Redesigning a minibinder against a TPR repeat protein

The target is a TPR repeat-containing protein from Nitrososphaerota, or possibly one domain of it: MLAEAYECVEEGDFHDAISLYDLVLKREPSNIGALIDKGVTLQNMGRIKLAVRTYDKALLLSPQNIDALLNKGTALHSAQKYDEAMECYDAVLKVDKKCAMALAYKGLSLGETGKLQDALKHFKKALSIDKEFDLASISKDIAKDLLKSINQNKIKTQ

The starting design is a 65-residue minibinder: MIEKVIKKFKKISKFSSDEEKYRLAFRFLARLAQEFIGFPFGRRPSKETIKEYIEEIKKLYESLR

Co-folded model of the target and the binder:
């Protein structure tokens, strides 16, 4: 049943995938993987509030689940709830202080709130943990150039 | 889908100022980050596909410099 749900997602049949996840969850109400996969499918459909509630069901059963916290964080970020997204990433970092994904994703939320220096700090820390983390590397370079561009405009108006 | 996001970025960056281009590229990185953690068994792009998307974003970024 889960394999069929995954095939539906790959084909873009998100409503059919949700129905199959719900059948799995009726039989196995504590299946955290099915809850997370349902949440991600809802998120891809644009149903952000439902996705977050579904991730919260997974977190009720497993409060320190890194996949649920990271996915909830990206859902909240896409809804422009950046502080709540960063709470999710901070919860990941309490479980694993060397989670390079959580550091980089927090950096992206910091950047959207205009805290580009703090974003740079987080991208650099993610790279110190995983120097092959291409997303963190390009995010750092773009954040640097954005900050430089903003500062150059301020200098030119003097 | 990440391919659609990259296509949209290429269209928009044609008309944006340099600061707007950097802000747009930063937003698309946030969208790409969502794709890295997709389904445990499903829609997560391959490591090679992720590298290809990042290289396309790097090329767009270098064109801004």
């Amino acid at each position: 049943m889960l394999a069929e749900a995954y095939e539906c997602v790959e084909e873009g049949d998100f409503h059919d995938a949700i129905s199959l996840y719900d059948l799995v969850l009726k039989r196995e109400p504590s299946n955290i993987g099915a809850l997370i996969d349902k949440g991600v499918t809802l998120q891809n459909m644009g149903r952000i509030k439902l996705a977050v509630r579904t991730y919260d069901k997974a977190l009720l059963l497993s409060p320190q689940n890194i996949d649920a916290l990271l996915n909830k964080g990206t859902a909240l970020h896409s809804a422009q709830k950046y502080d709540e997204a960063m709470e999710c990433y901070d919860a990941v970092l309490k479980v694993d202080k060397k989670c390079a994904m959580a550091l980089a994703y927090k950096g992206l939320s910091l950047g959207e709130t205009g805290k580009l220096q703090d974003a740079l700090k987080h991208f650099k820390k993610a790279l110190s943990i995983d120097k092959e983390f291409d997303l963190a590397s390009i995010s750092k370079d773009i954040a640097k150039d954005l900050l430089k561009s903003i500062n150059q405009n301020k200098i030119k108006t003097q | 889908m990440i391919e659609k996001v990259i296509k949209k970025f290429k269209k928009i960056s044609k008309f944006s100022s340099d600061e707007e281009k950097y802000r747009l590229a930063f937003r698309f990185l946030a969208r790409l980050a969502q794709e890295f953690i997709g389904f445990p068994f499903g829609r997560r792009p391959s490591k090679e596909t992720i590298k290809e998307y990042i290289e396309e974003i790097k090329k767009l970024y270098e064109s801004l410099r």

The site is mostly helical. The binder's second helix lies along a largely hydrophobic strip that includes target Tyr105, Leu135, Ile142 and Leu146. The following loop reaches target Leu70 and Asp37, and the third helix meets target Ile138, Asp141 and Asp145. All structures and effects on binding here are computed predictions, not measurements. Each mutant is built from the incumbent, the best design so far, and compared with it.

1. The Phe26Leu mutant should bind the target more avidly than the starting design. In the second helix, phenylalanine touches target Leu108, Gly111, Phe123, Ile142 and Ala143, whereas leucine rests against Ser139 and Ile142. The smaller hydrophobic side chain may fit more comfortably despite touching less. This mutant becomes the incumbent.

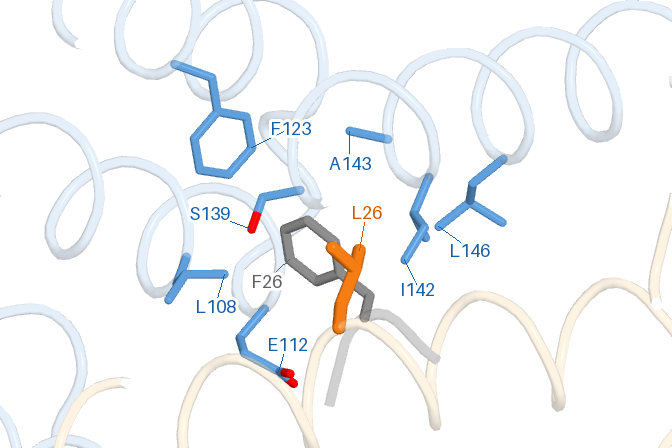
Phe26Leu, with the old side chain gray, the new one orange, and target residues including Leu108, Ser139 and Ile142 blue. Only one of the repeated predictions is pictured each time, with dashes for its possible hydrogen bonds; a bond that most other predictions lack is treated as absent in the text.

2. The model suggests that Glu35Ala with Tyr61Phe leaves affinity lower than before. Binder position 35 has no lasting contact either way. In the third helix, removing the Tyr61 hydroxyl costs hydrogen bonds to target Asp145 and the Asp141 backbone, which seems the likelier cause.

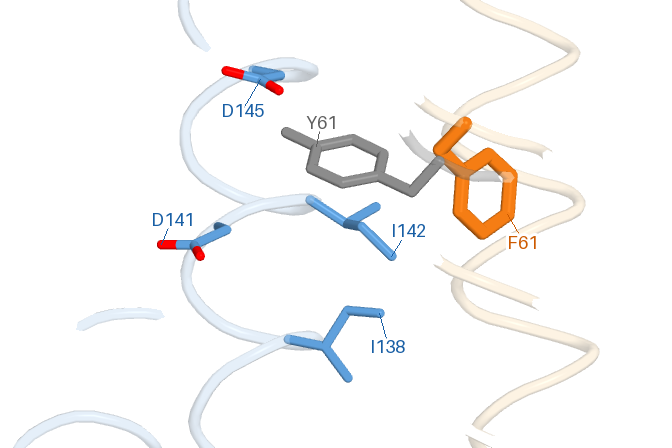
Tyr61Phe beside target Asp141, Ile142 and Asp145.

3. If you make Leu26Arg, Ala33Glu, Phe41Val and Tyr61Trp, predicted binding falls sharply. The mutant cannot be placed reliably, so its contacts are unknown. Putting charges against target Ile142 and Tyr105 could be costly, but no single replacement can be blamed.

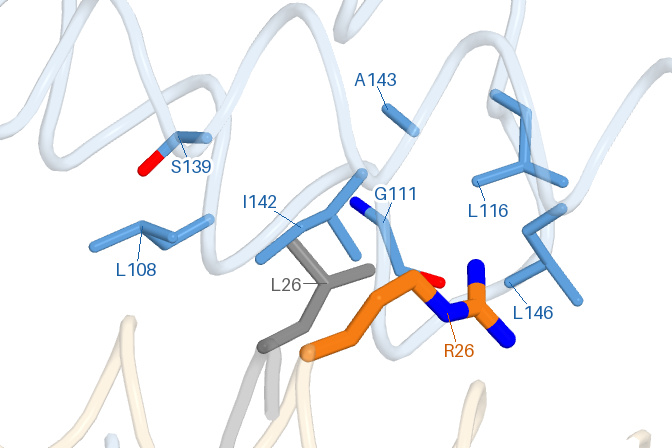
Leu26Arg, laid onto the incumbent's pose, near target Leu108, Ser139 and Ile142.

4. The Phe41Glu mutant is expected to bind less avidly than the incumbent. This loop phenylalanine lies against target Gly33 and Ile36, and its backbone hydrogen-bonds to Asp37. Glutamate holds none of these contacts, perhaps because the nearby target aspartates repel it.

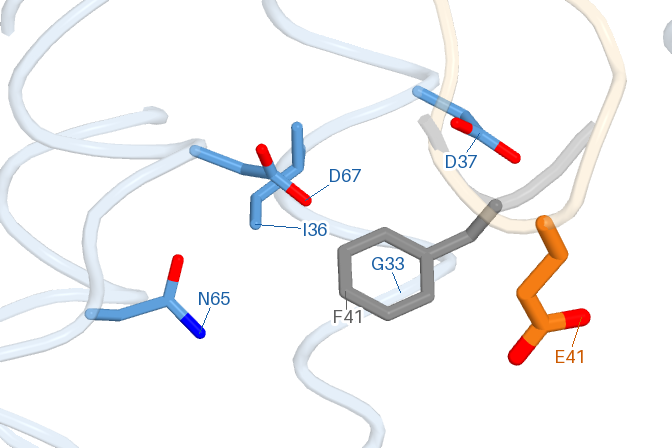
Phe41Glu near target Gly33, Ile36, Asp37 and Asp67.

5. The model suggests that Ile37Leu leaves affinity about where it was. Both side chains reach from the loop to target Leu70, Asn71 and Tyr105, and leucine adds Met101. The patch appears to accept either shape, and Ile37 stays.

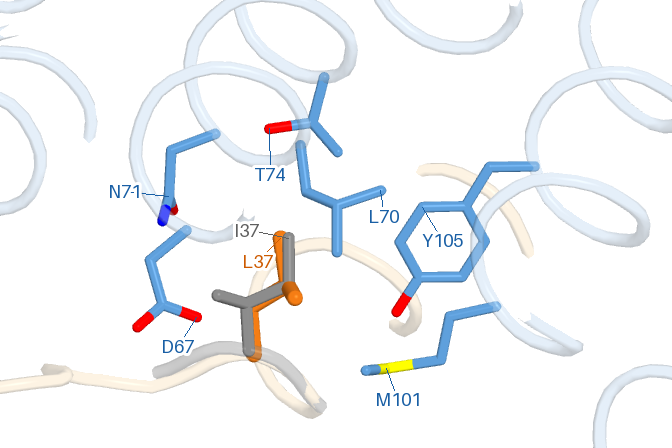
Ile37Leu among target Leu70, Asn71, Met101 and Tyr105.

6. If you make Ala30Thr, computed binding goes down. In the second helix, alanine sits against target His77 and Leu108. Threonine gains a hydrogen bond to His77 but loses Leu108, so the new bond may not repay the cost of a branched side chain in a tight space.

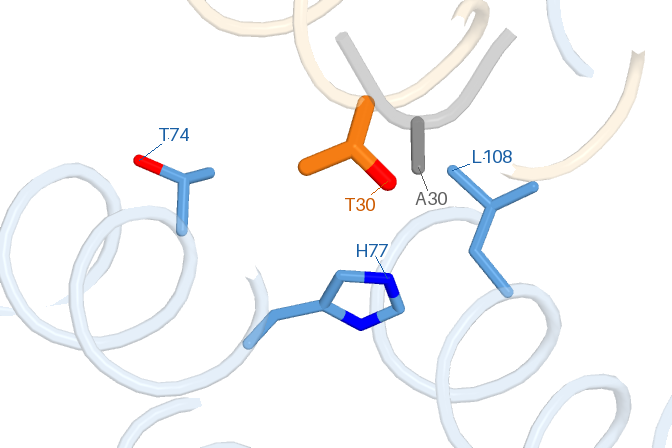
Ala30Thr beside target Thr74, His77 and Leu108.

7. The Phe36Arg mutant is predicted to bind less avidly. At the end of the second helix, phenylalanine covers target Phe133 and Leu135. Arginine keeps Phe133 and trades Leu135 for Met101, but its charge probably suits this oily patch poorly.

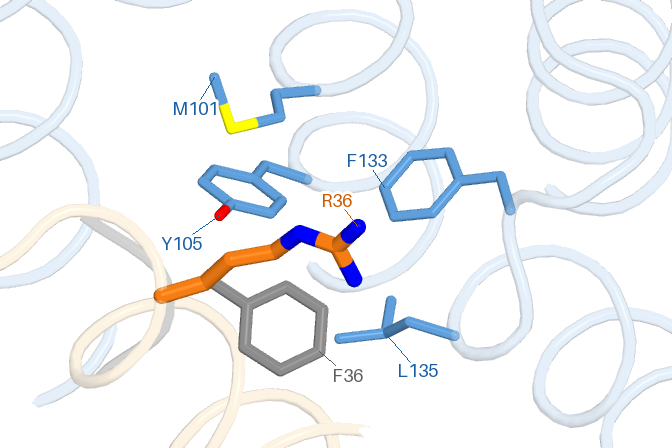
Phe36Arg near target Met101, Phe133 and Leu135.

8. The model suggests that Leu26Trp, Arg31Ala, Ala33Val and Phe36Leu together lower affinity. Tryptophan spreads across target residues including Leu108, Glu112 and Phe123, and valine adds Thr74 and Leu135. However, binder position 33 loses its backbone hydrogen bond to target Tyr105, position 36 leaves Phe133 and Leu135, and position 31 no longer grazes Asn44. The individual effects cannot be separated.

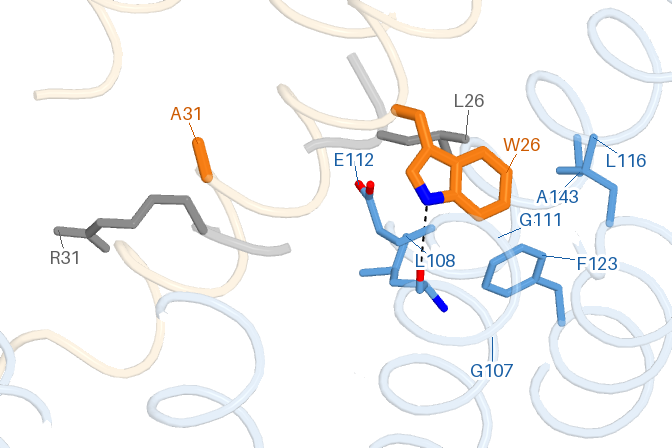
Leu26Trp and Arg31Ala, with target Leu108, Glu112 and Phe123.

9. If you make Gln34Ser, Pro45Lys, Ile50Leu and Lys58Arg, predicted binding goes up. In the second helix, Ser34 gives up hydrogen bonds to target Gln43 and Asn44 and settles against Thr74. In the third, Arg58 keeps target Ile138 and adds a salt bridge to Asp141. Binder positions 45 and 50 make no stable contact. The salt bridge may help, though no mutant isolates it, and all four replacements pass into the new incumbent.

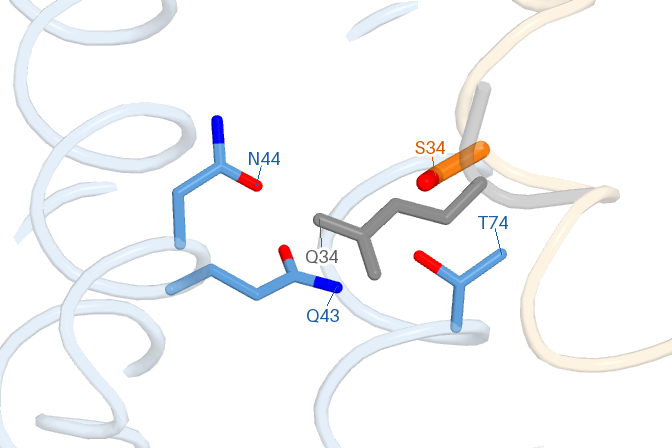
Gln34Ser beside target Gln43, Asn44 and Thr74.

10. The mutant combining Ala33Gly, Phe39Leu, Pro40Leu and Phe41Arg is expected to bind less avidly. Binder Arg41 forms salt bridges with target Asp37 and Asp67, and position 40 moves from Asp37 to Met101. Glycine keeps only the backbone hydrogen bond to target Tyr105, and position 39 lets go of Val40. The lost packing may outweigh the new charge pairs.

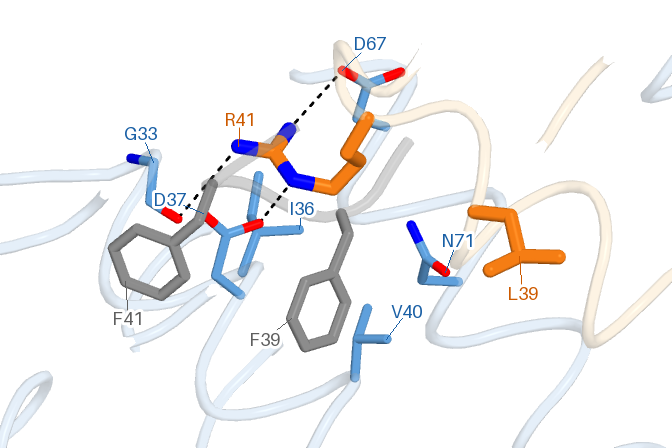
Phe41Arg and Phe39Leu near target Asp37, Val40 and Asp67, with the old binder laid onto the new pose.

11. The model suggests that Ile54Val leaves affinity lower than before. Both side chains touch target Asp134 and Leu135, so the local contacts do not explain the drop. The shorter valine may alter how the helices sit, since binder Tyr22 and Tyr61 lose packing against target Ile142 and Asp141, respectively.

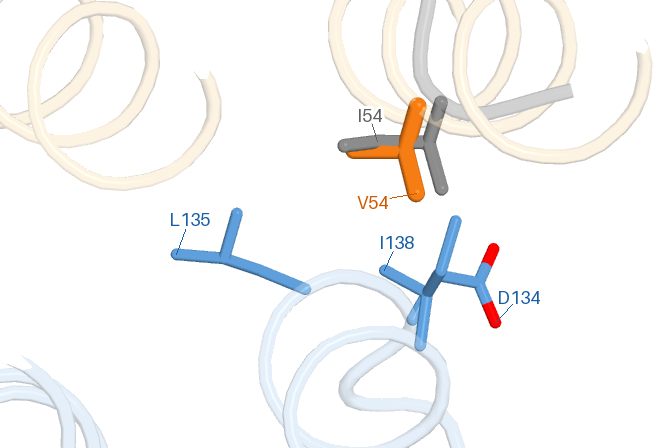
Ile54Val beside target Asp134, Leu135 and Ile138.

12. If you make Phe39Tyr, computed binding stays roughly put. The ring leaves target Val40 and only brushes Asp67, which suggests that this loop contact with Val40 is dispensable. The incumbent keeps Phe39.

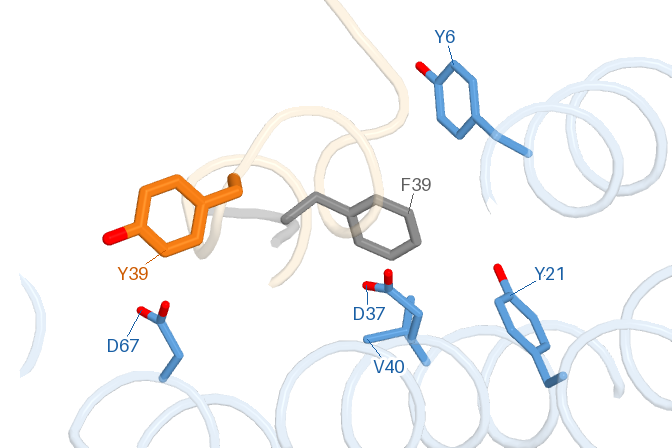
Phe39Tyr near target Asp37, Val40 and Asp67.

13. The mutant with Ile37Val and Arg43Ile is predicted to bind less avidly. Valine retains target Leu70, Asn71 and Tyr105 but no longer reaches Asp67. Further along the loop, position 43 exchanges glancing contact with target Tyr6 and Glu10 for packing against Val9 and Val40. Either the shorter side chain or the lost positive charge could be responsible.

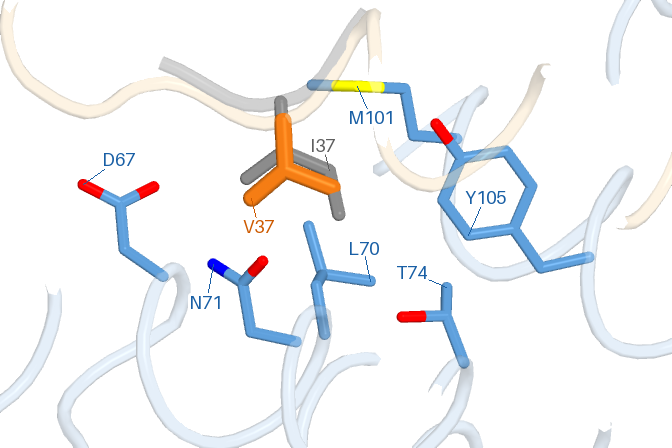
Ile37Val among target Asp67, Leu70, Asn71 and Tyr105.

14. The model suggests that Phe39Tyr with Tyr61Phe lowers affinity. Binder Tyr39 meets target Gly33 and Asp37. Binder Phe61 still lies against target Asp141, Ile142 and Asp145, but without the hydrogen bonds. Because Phe39Tyr alone is about neutral, the missing hydroxyl at position 61 is the probable cause.

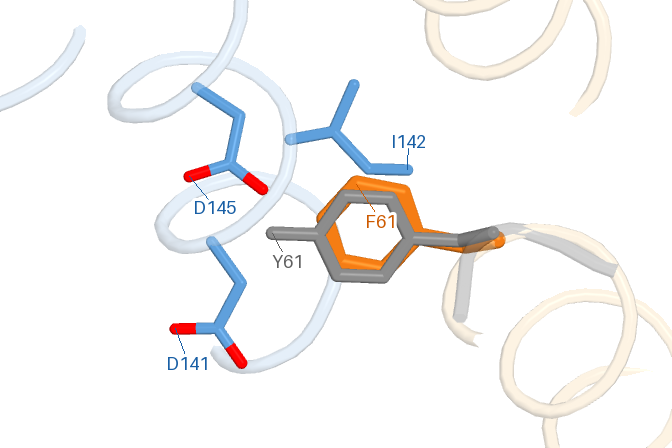
Tyr61Phe against target Asp141, Ile142 and Asp145.

15. If you make Ala25Leu and Phe39Tyr, predicted binding goes up. Binder position 39 shifts from target Val40 to Asp37, while position 25, in the second helix, stays on Ile142. Since Phe39Tyr alone changes little, the gain probably comes from leucine, which may cover Ile142 more fully than alanine. Both replacements join the incumbent.

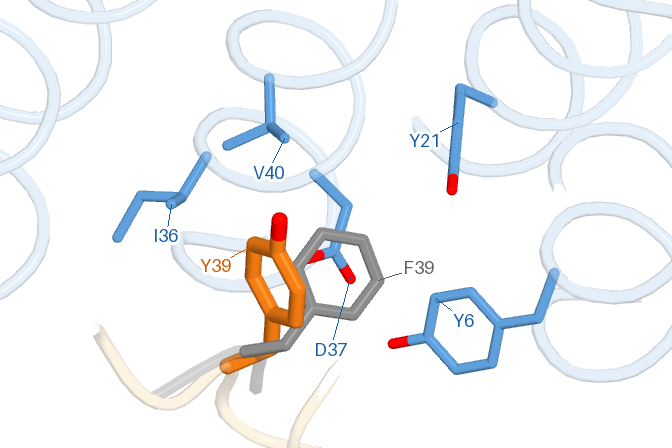
Phe39Tyr near target Ile36, Asp37 and Val40.

16. The mutant carrying Arg23Phe, Tyr39Asn, Arg44Glu and Tyr61Ile is expected to bind far less avidly. Binder position 23 still touches target Leu146, but the new loop residues lose Asp37, Val40 and Asn44. Binder Ile61 keeps target Ile138 and Ile142 while forfeiting the hydrogen bonds to Asp141 and Asp145. These losses may well add up.

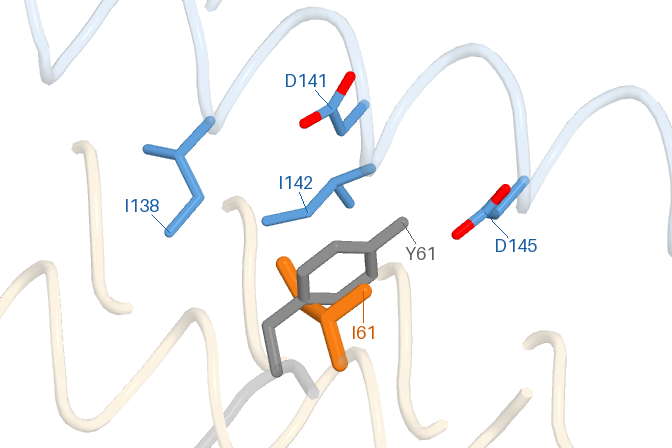
Tyr61Ile beside target Ile138, Asp141, Ile142 and Asp145.

17. The model suggests that Ser34Glu, Ile37Gly, Ile54Val and Tyr61Val leave affinity much lower. Binder Glu34 only skims target Thr74 and its surroundings, and Gly37 has no side chain to cover the target's Leu70 patch. Position 54 trades target Leu135 for Ile138, and position 61 loses its hydrogen bonds. Several anchors seem to weaken at once.

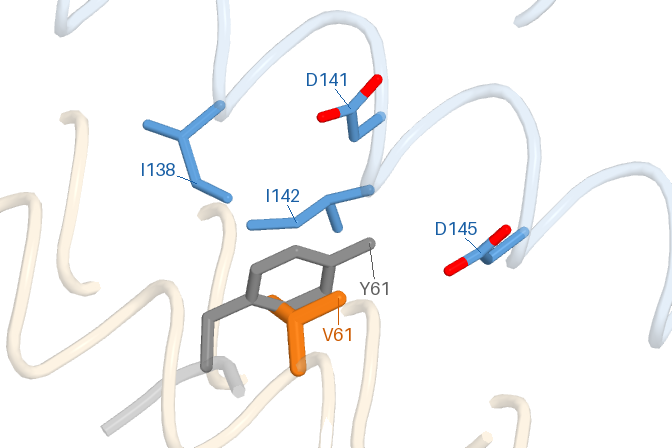
Tyr61Val near target Ile138, Asp141, Ile142 and Asp145.

18. If you make Ala30Trp, computed binding drops steeply. Tryptophan keeps target His77 and adds Ser78 and Leu108, but the binder shifts. Its Phe36 loses target Leu135, and its Ile37 loses target Asp67 and Asn71. As with threonine, the likely explanation is too little room.

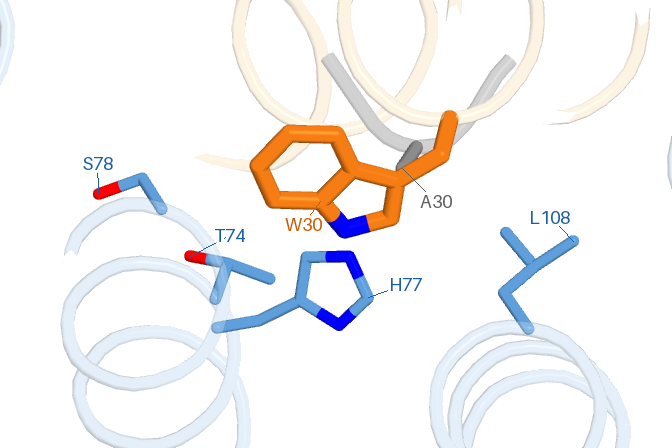
Ala30Trp beside target His77, Ser78 and Leu108.

The best design is mutant 15, which carries Ala25Leu, Phe26Leu, Gln34Ser, Phe39Tyr, Pro45Lys, Ile50Leu and Lys58Arg. Its interface is modelled with confidence, and it is predicted to bind far better than the starting design.

Its sequence is: MIEKVIKKFKKISKFSSDEEKYRLLLRFLARLASEFIGYPFGRRKSKETLKEYIEEIRKLYESLR

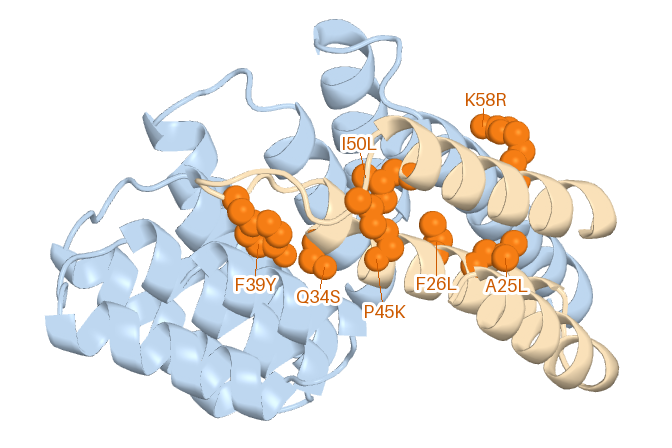
The final complex, with the target pale blue, the binder pale orange, and side chains that differ from the start as orange spheres.

Against this target, the predictions favor a second helix with medium-sized hydrophobic residues around target Ile142: leucine at binder position 26 and probably at 25. They favor a small alanine at position 30, facing target His77, and phenylalanine at 36, over target Leu135. Alanine at 33 also seems worth keeping against target Tyr105, although it is only replaced in combinations.

In the loop, the predictions accept isoleucine or leucine at position 37 and phenylalanine or tyrosine at 39. In the third helix, they favor isoleucine at 54, possibly arginine at 58, and tyrosine at 61, whose hydroxyl engages target Asp141 and Asp145. They argue against bulk at position 30, arginine at 36, glutamate at 41, a shorter side chain at 54 and loss of the hydroxyl at 61.